The target was the molybdopterin synthase sulfur carrier subunit from Planctomycetia.

Target sequence: MTGSGTVTVLFFAAARDAAGTAQLQLPVPEKVTLAQIQQQVLRHAGGLQPLQSLLLWAVNNQYALPATTVQPGDTVACFPPVSGG

Starting binder sequence: SPAERLYAPFLAPLEEAVKQGNKKRGYAVADILDDLYPYFKENGLPKSKTLDRQNEEMERLVKQLQ

A model of the two together, with the target as the first chain:
């Protein structure tokens, strides 16, 4: 139980508009993957589902792959696609 | 700084869009940076000269999209 907490997810630009909010606080176990965070975000902010495979993601201000480890206290950022506008 | 690491990588796609005359992509990237800059300025990085310089470069590139 030690280390349980939240991850802050921030949404920018068109991703914020689609999510309907600028941020979410997600309860997470001690360690999860970015992929697991992505699935929680899509459940909480279903308006993002049409953009799902096109969204860009960062952990603690570094662009990250789905296998990247995320832990309580981390910040995840979600951006709209840059190639398709 | 953390803001620099997140902000700066969007400058290259913006620069490429300018070189290609791709206004749709260029404005989409700029829109992200316009959202990021005030967020970092308000949330603890108001004295980042690097972030300010990067935002000025973004504005310069956007003018070239014309």
């Amino acid at each position: 139980m030690t280390g349980s907490g939240t991850v802050t997810v921030l949404f920018f630009a068109a991703a914020r508009d689609a999510a309907g909010t600028a941020q979410l606080q997600l309860p997470v176990p001690e360690k999860v993957t970015l992929a697991q965070i992505q699935q929680q975000v899509l459940r909480h902010a279903g308006g993002l589902q049409p953009l799902q495979s096109l969204l860009l993601w960062a952990v603690n201000n570094q662009y990250a792959l789905p296998a990247t480890t995320v832990q309580p206290g981390d910040t995840v950022a979600c951006f709209p696609p840059v190639s398709g506008g | 700084s953390p803001a620099e690491r997140l902000y700066a990588p969007f400058l290259a796609p913006l620069e490429e869009a300018v070189k290609q005359g791709n206004k749709k992509r260029g404005y989409a990237v700029a829109d992200i940076l316009d959202d990021l800059y005030p967020y970092f300025k308000e949330n603890g990085l108001p004295k980042s000269k690097t972030l300010d310089r990067q935002n000025e470069e973004m504005e310069r590139l956007v003018k070239q999209l014309q």

Every structure and outcome described here was predicted by computation, and none was measured.

## Mutant 1: position 2

Arginine in place of Pro2, at the start of the binder's first helix, was predicted to be harmful. The proline had rested against the target's Asn61, whereas the mutant could not be placed on the target with confidence. A long, charged side chain may have suited this small polar loop poorly. The starting design remained the running best.

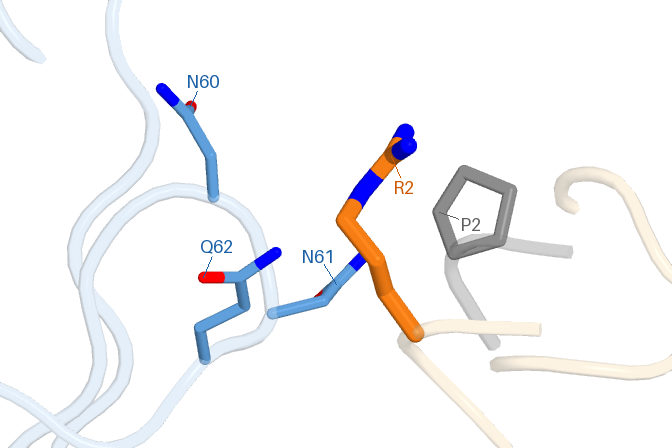
Arginine in place of Pro2 near the target's Asn60, Asn61 and Gln62, with the old side chain in gray, the new one in orange and target residues in blue. In every panel, a dashed line is a polar contact in that particular model; the text follows the consensus of the predictions, so the two can differ.

## Mutant 2: position 10

Proline in place of Phe10, further along the first helix, was predicted to be harmful and was not kept. The phenylalanine had lain against a hydrophobic patch formed by the target's Tyr63, Phe79 and Val82, and no reliable complex emerged without it. Proline probably covered too little of that patch and may also have distorted the helix.

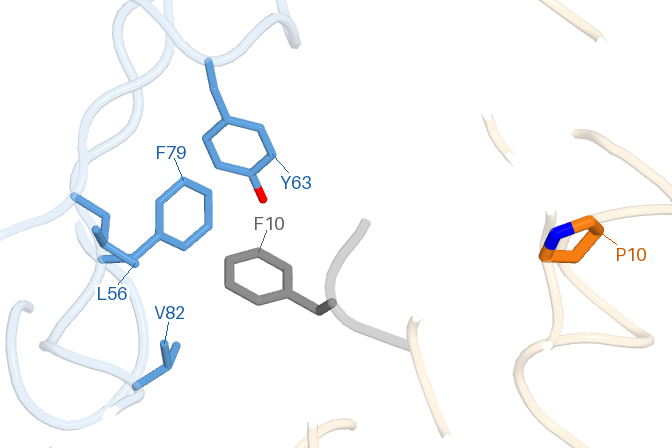
Proline in place of Phe10, overlaid on the earlier pose, with the target's Leu56, Tyr63, Phe79 and Val82.

## Mutant 3: position 31

In the second helix, asparagine in place of Asp31 was predicted to be harmful, so the aspartate stayed. It had only grazed the target's Ala13, yet the mutant's position on the target became uncertain. So faint a contact did not explain the result, although the lost negative charge may have mattered.

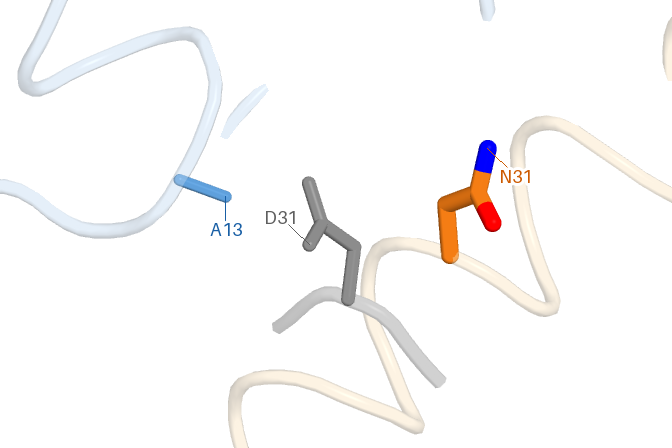
Asparagine in place of Asp31, with the target's Ala13.

## Mutant 4: position 46

Arginine in place of Pro46, in a loop of the binder, was predicted to be helpful, and this mutant became the running best. Neither residue made lasting contact with the target. Elsewhere, the binder's Phe10 gained a hydrophobic contact with the target's Leu56. Any benefit was therefore probably indirect, perhaps arising from a small adjustment of the binder's fold.

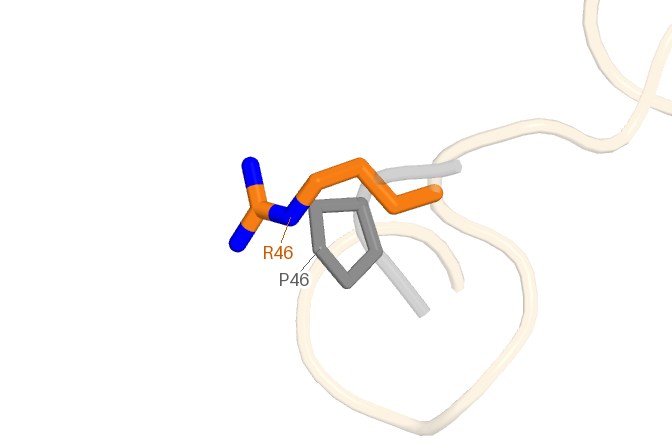
Arginine in place of Pro46, with no target residue near enough to be shown.

## Mutant 5: position 2

Tyrosine in place of Pro2 was predicted to be harmful relative to the running best and was discarded. The tyrosine leaned on the target's Asn61 just as the proline had, so the contacts gave no clear reason for the decline. Its large ring may have found little to bury against this polar loop.

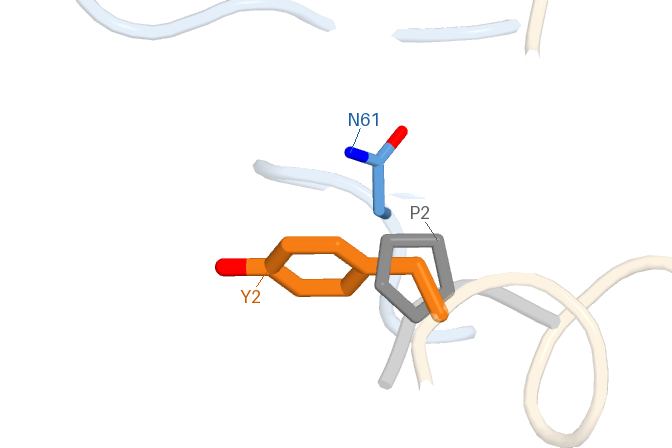
Tyrosine in place of Pro2, with the target's Asn61.

## Mutant 6: position 36

With isoleucine in place of Leu36, in the second helix, the prediction was of a harmful edit, and leucine was retained. Both side chains touched the target's Phe12 and Phe79. However, the binder's Ile32 lost contact with Phe79, while its Phe40 gained contact with the target's Asn61. Branching closer to the backbone may have shifted the helix on the aromatic surface, which suggested that shape mattered here as well as hydrophobicity.

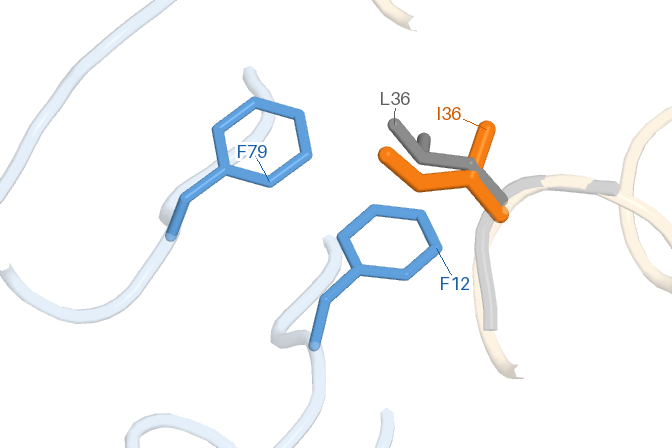
Isoleucine in place of Leu36, with the target's Phe12 and Phe79.

## Mutant 7: position 35

Serine in place of Asp35, also in the second helix, was predicted to be very harmful and was rejected. The aspartate had lain against the target's Phe12, hydrogen-bonded to the backbone of Ala13 and formed a salt bridge with Arg16. The mutant had no dependable placement. Serine, shorter and uncharged, could not form a salt bridge and probably failed to replace this polar anchor.

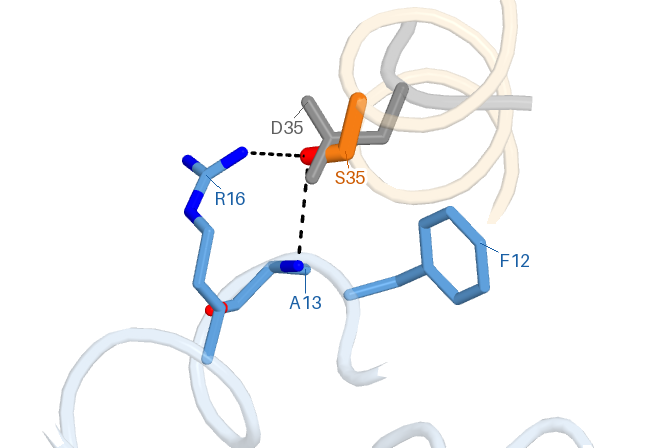
Serine in place of Asp35, with the target's Phe12, Ala13 and Arg16.

## Mutant 8: position 9

Glutamine in place of Pro9, within the first helix, was predicted to be very helpful and joined Arg46 in the running best. Like the proline, the glutamine rested on the target's Tyr63. The binder's Phe40 came into contact with the target's Asn61, and its Phe10 drew away from Leu56. Because proline lacks the backbone amide hydrogen needed for helical hydrogen bonding, its removal may have let the helix settle better against the target.

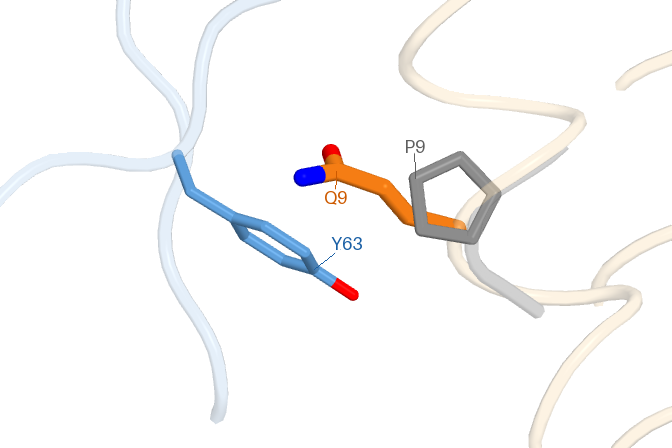
Glutamine in place of Pro9, with the target's Tyr63.

## Mutant 9: position 2

The edit that put threonine in place of Pro2 was predicted to be very harmful and was dropped. In the running best, the proline now touched both Asn61 and Gln62 of the target, but threonine reached only Gln62. Its short, branched side chain may have been unable to lie along the whole turn of that loop.

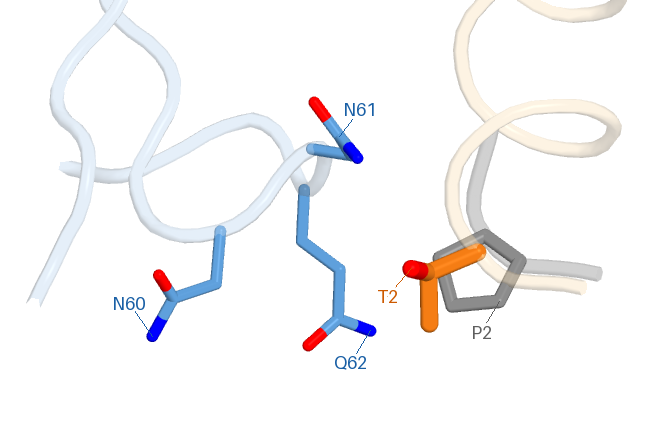
Threonine in place of Pro2, with the target's Asn60, Asn61 and Gln62.

## Mutant 10: position 9

Tryptophan in place of Gln9 was predicted to be harmless, but it offered no advantage and glutamine was kept. The larger ring maintained contact with the target's Tyr63 and extended to Leu56, which the binder's Phe10 also reached. Meanwhile, the binder's Leu6 and Phe10 both lost Tyr63, so gains and losses may have cancelled. That such different residues fared alike supported the idea that the earlier gain came from removing proline.

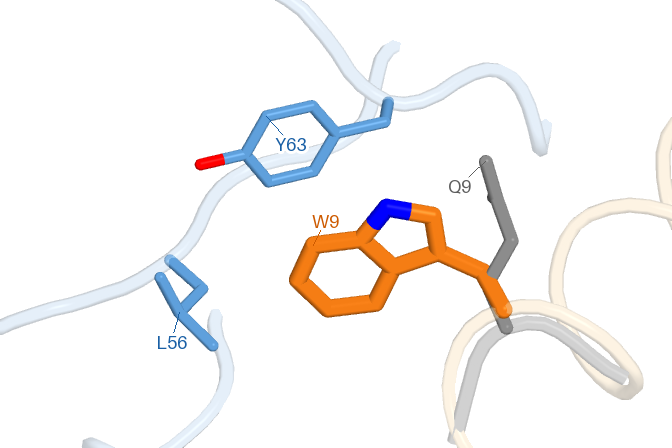
Tryptophan in place of Gln9, with the target's Leu56 and Tyr63.

## Mutant 11: position 35

Phenylalanine in place of Asp35 was predicted to be very harmful, leaving the running best unchanged. No trustworthy complex was obtained. Although an aromatic ring might in principle have packed against the target's Phe12, it could reproduce neither the hydrogen bond to the Ala13 backbone nor the salt bridge to Arg16. Together with the serine mutant, this pointed to a need for the carboxylate.

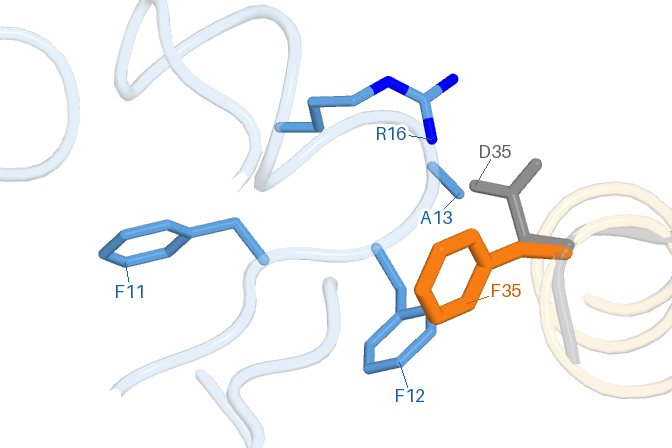
Phenylalanine in place of Asp35, overlaid on the earlier pose, with the target's Phe11, Phe12, Ala13 and Arg16.

## Mutant 12: position 36

For proline in place of Leu36, the predicted effect was very harmful, and the edit was not adopted. The leucine had bridged the target's Phe12 and Phe79, whereas the mutant's docking was uncertain. Proline probably both shortened the hydrophobic reach and disturbed the second helix beside the binder's Asp35.

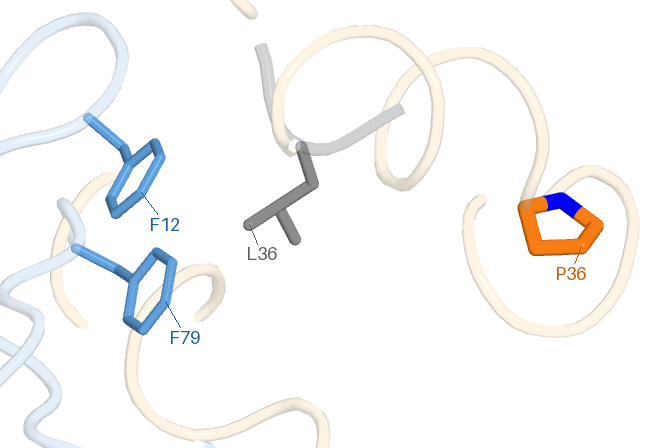
Proline in place of Leu36, overlaid on the earlier pose, with the target's Phe12 and Phe79.

## Mutant 13: position 3

Leucine in place of Ala3, near the start of the first helix, was predicted to be very harmful and was set aside. Both residues touched the target's Asn61, but in the mutant the binder's Leu6 lost Tyr63 and its Phe40 lost Asn61. The extra bulk may have pushed the binder away from this target loop.

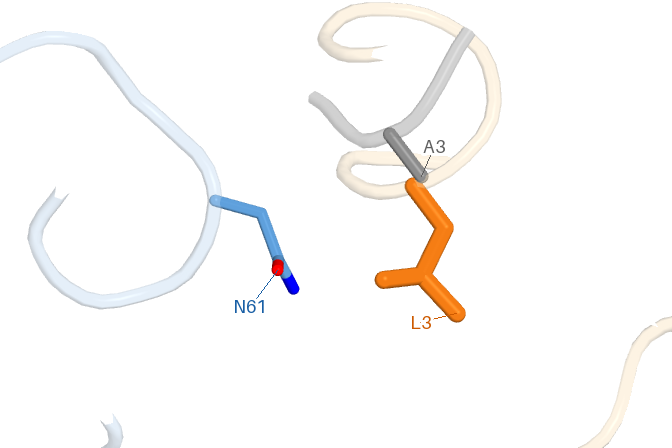
Leucine in place of Ala3, with the target's Asn61.

## Mutant 14: position 3

Isoleucine in place of Ala3 was predicted to be very harmful, and alanine remained. The residue still met the target's Asn61, but the neighbouring Pro2 of the binder no longer did. Both larger hydrophobic side chains had thus preserved their own contact while others were lost, suggesting that there was little spare room here.

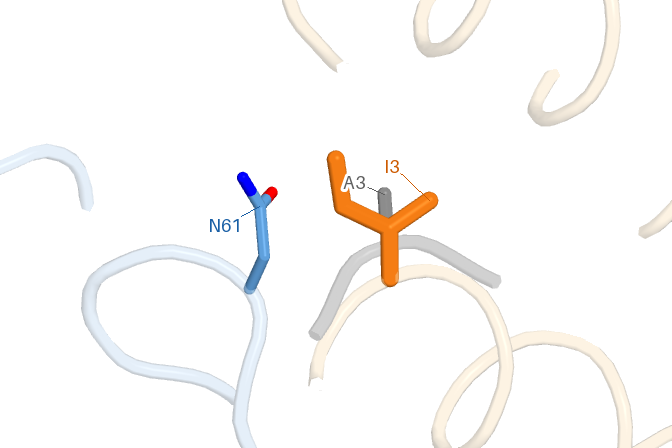
Isoleucine in place of Ala3, with the target's Asn61.

## Mutant 15: position 10

A harmful effect was predicted for tryptophan in place of Phe10, which was not carried forward. The tryptophan retained the target's Tyr63, Phe79 and Val82, added Leu56 and formed a hydrogen bond to Tyr63. These richer contacts did not account for the outcome. The larger ring may have fitted with some strain into a site better matched to phenylalanine.

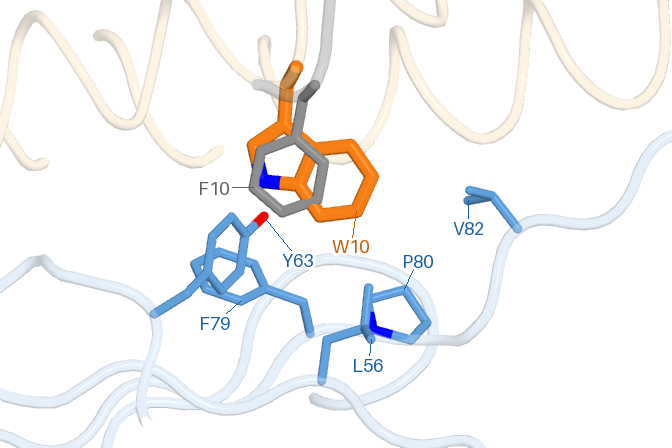
Tryptophan in place of Phe10, with the target's Leu56, Tyr63, Phe79, Pro80 and Val82.

## Mutant 16: position 40

Aspartate in place of Phe40, late in the second helix, was predicted to be very harmful and was abandoned. The phenylalanine had rested on the target's Asn61, and the mutant yielded no convincing binding arrangement. Exchanging a large nonpolar ring for a small charged group probably removed that packing and may also have loosened the binder's own fold.

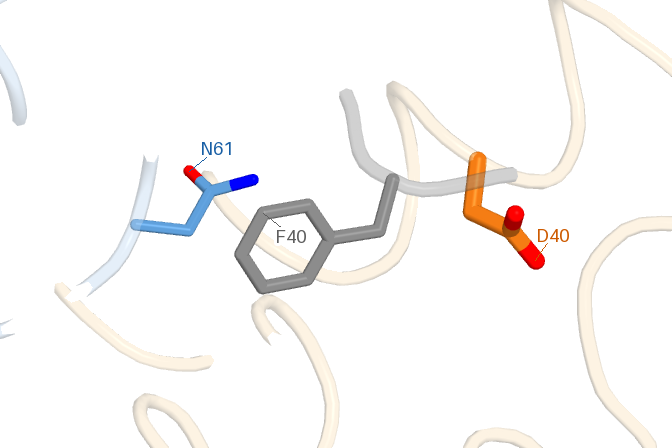
Aspartate in place of Phe40, overlaid on the earlier pose, with the target's Asn61.

## Mutant 17: position 2

Asparagine in place of Pro2 was predicted to be helpful and entered the running best alongside Gln9 and Arg46. It touched the target's Asn61 and Gln62, as the proline had, so the contacts alone did not explain the gain. A compact amide may have suited this amide-rich loop better than the bulk of arginine or tyrosine, while retaining the Asn61 contact that threonine had lost.

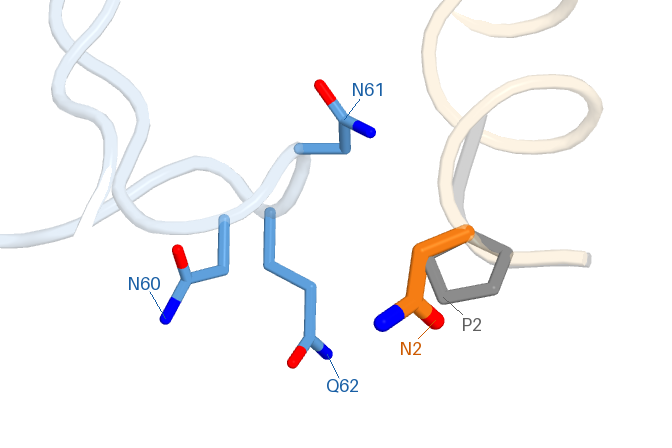
Asparagine in place of Pro2, with the target's Asn60, Asn61 and Gln62.

## Mutant 18: position 25

Glutamine in place of Arg25, early in the second helix, was predicted to be harmless but no improvement, so arginine stayed. Both residues hydrogen-bonded to the backbone of the target's Val82 and lay against Ser83. Glutamine also touched Gly84, and the binder's Asn2 gained a hydrogen bond to the target's Gln62. The position appeared to call for a hydrogen-bond donor, with the positive charge dispensable.

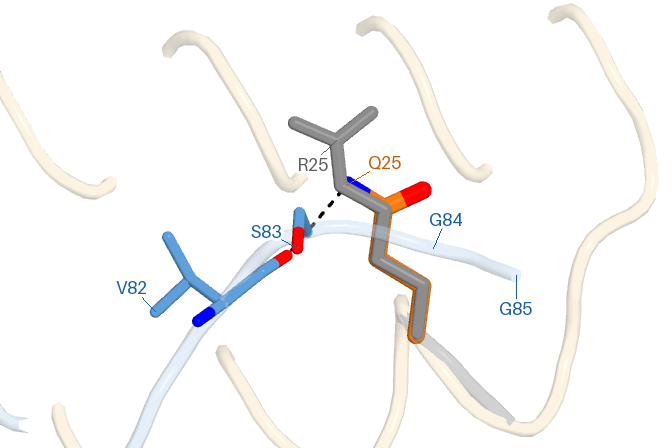
Glutamine in place of Arg25, with the target's Val82, Ser83, Gly84 and Gly85.

## The final design and the target's preferences

The best design overall was mutant 17, which carried asparagine in place of Pro2, glutamine in place of Pro9 and arginine in place of Pro46. It was predicted to be far better than the starting design, and its interface was modelled with confidence.

Final binder sequence: SNAERLYAQFLAPLEEAVKQGNKKRGYAVADILDDLYPYFKENGLRKSKTLDRQNEEMERLVKQLQ

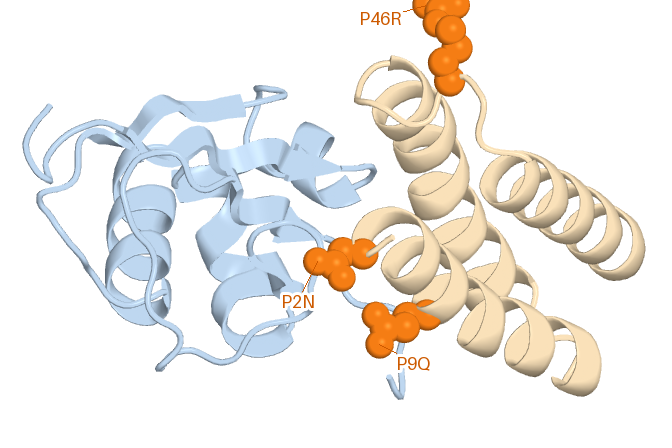
The final complex, with the target in pale blue, the binder in pale orange and the side chains that differ from the start as orange spheres.

The predictions favored a closely fitted hydrophobic centre, with the binder's Phe10 on the target's Tyr63, Phe79 and Val82, and its Leu36 on Phe12 and Phe79. The binder's Leu6, Val29, Ile32 and Tyr39 extended this surface, although they were never varied. At its edges, the predictions favored aspartate at binder position 35, facing the target's Arg16 and Ala13 backbone, and a donor such as arginine or glutamine at position 25, facing the Val82 backbone.

Along the target loop from Asn61 to Tyr63, the preferred binder residues were a compact asparagine at position 2, a small alanine at 3, glutamine or tryptophan rather than proline at 9, and phenylalanine at 40. Aspartate at 31 and arginine at 46 were also favored despite little or no direct contact. The predictions argued against proline at 9, 10 or 36, bulk at 2 or 3, threonine at 2, and losing the carboxylate at 35 or the ring at 40. They also disfavored even the similar residues tryptophan at 10 and isoleucine at 36, where keeping or adding contacts did not ensure a better predicted fit.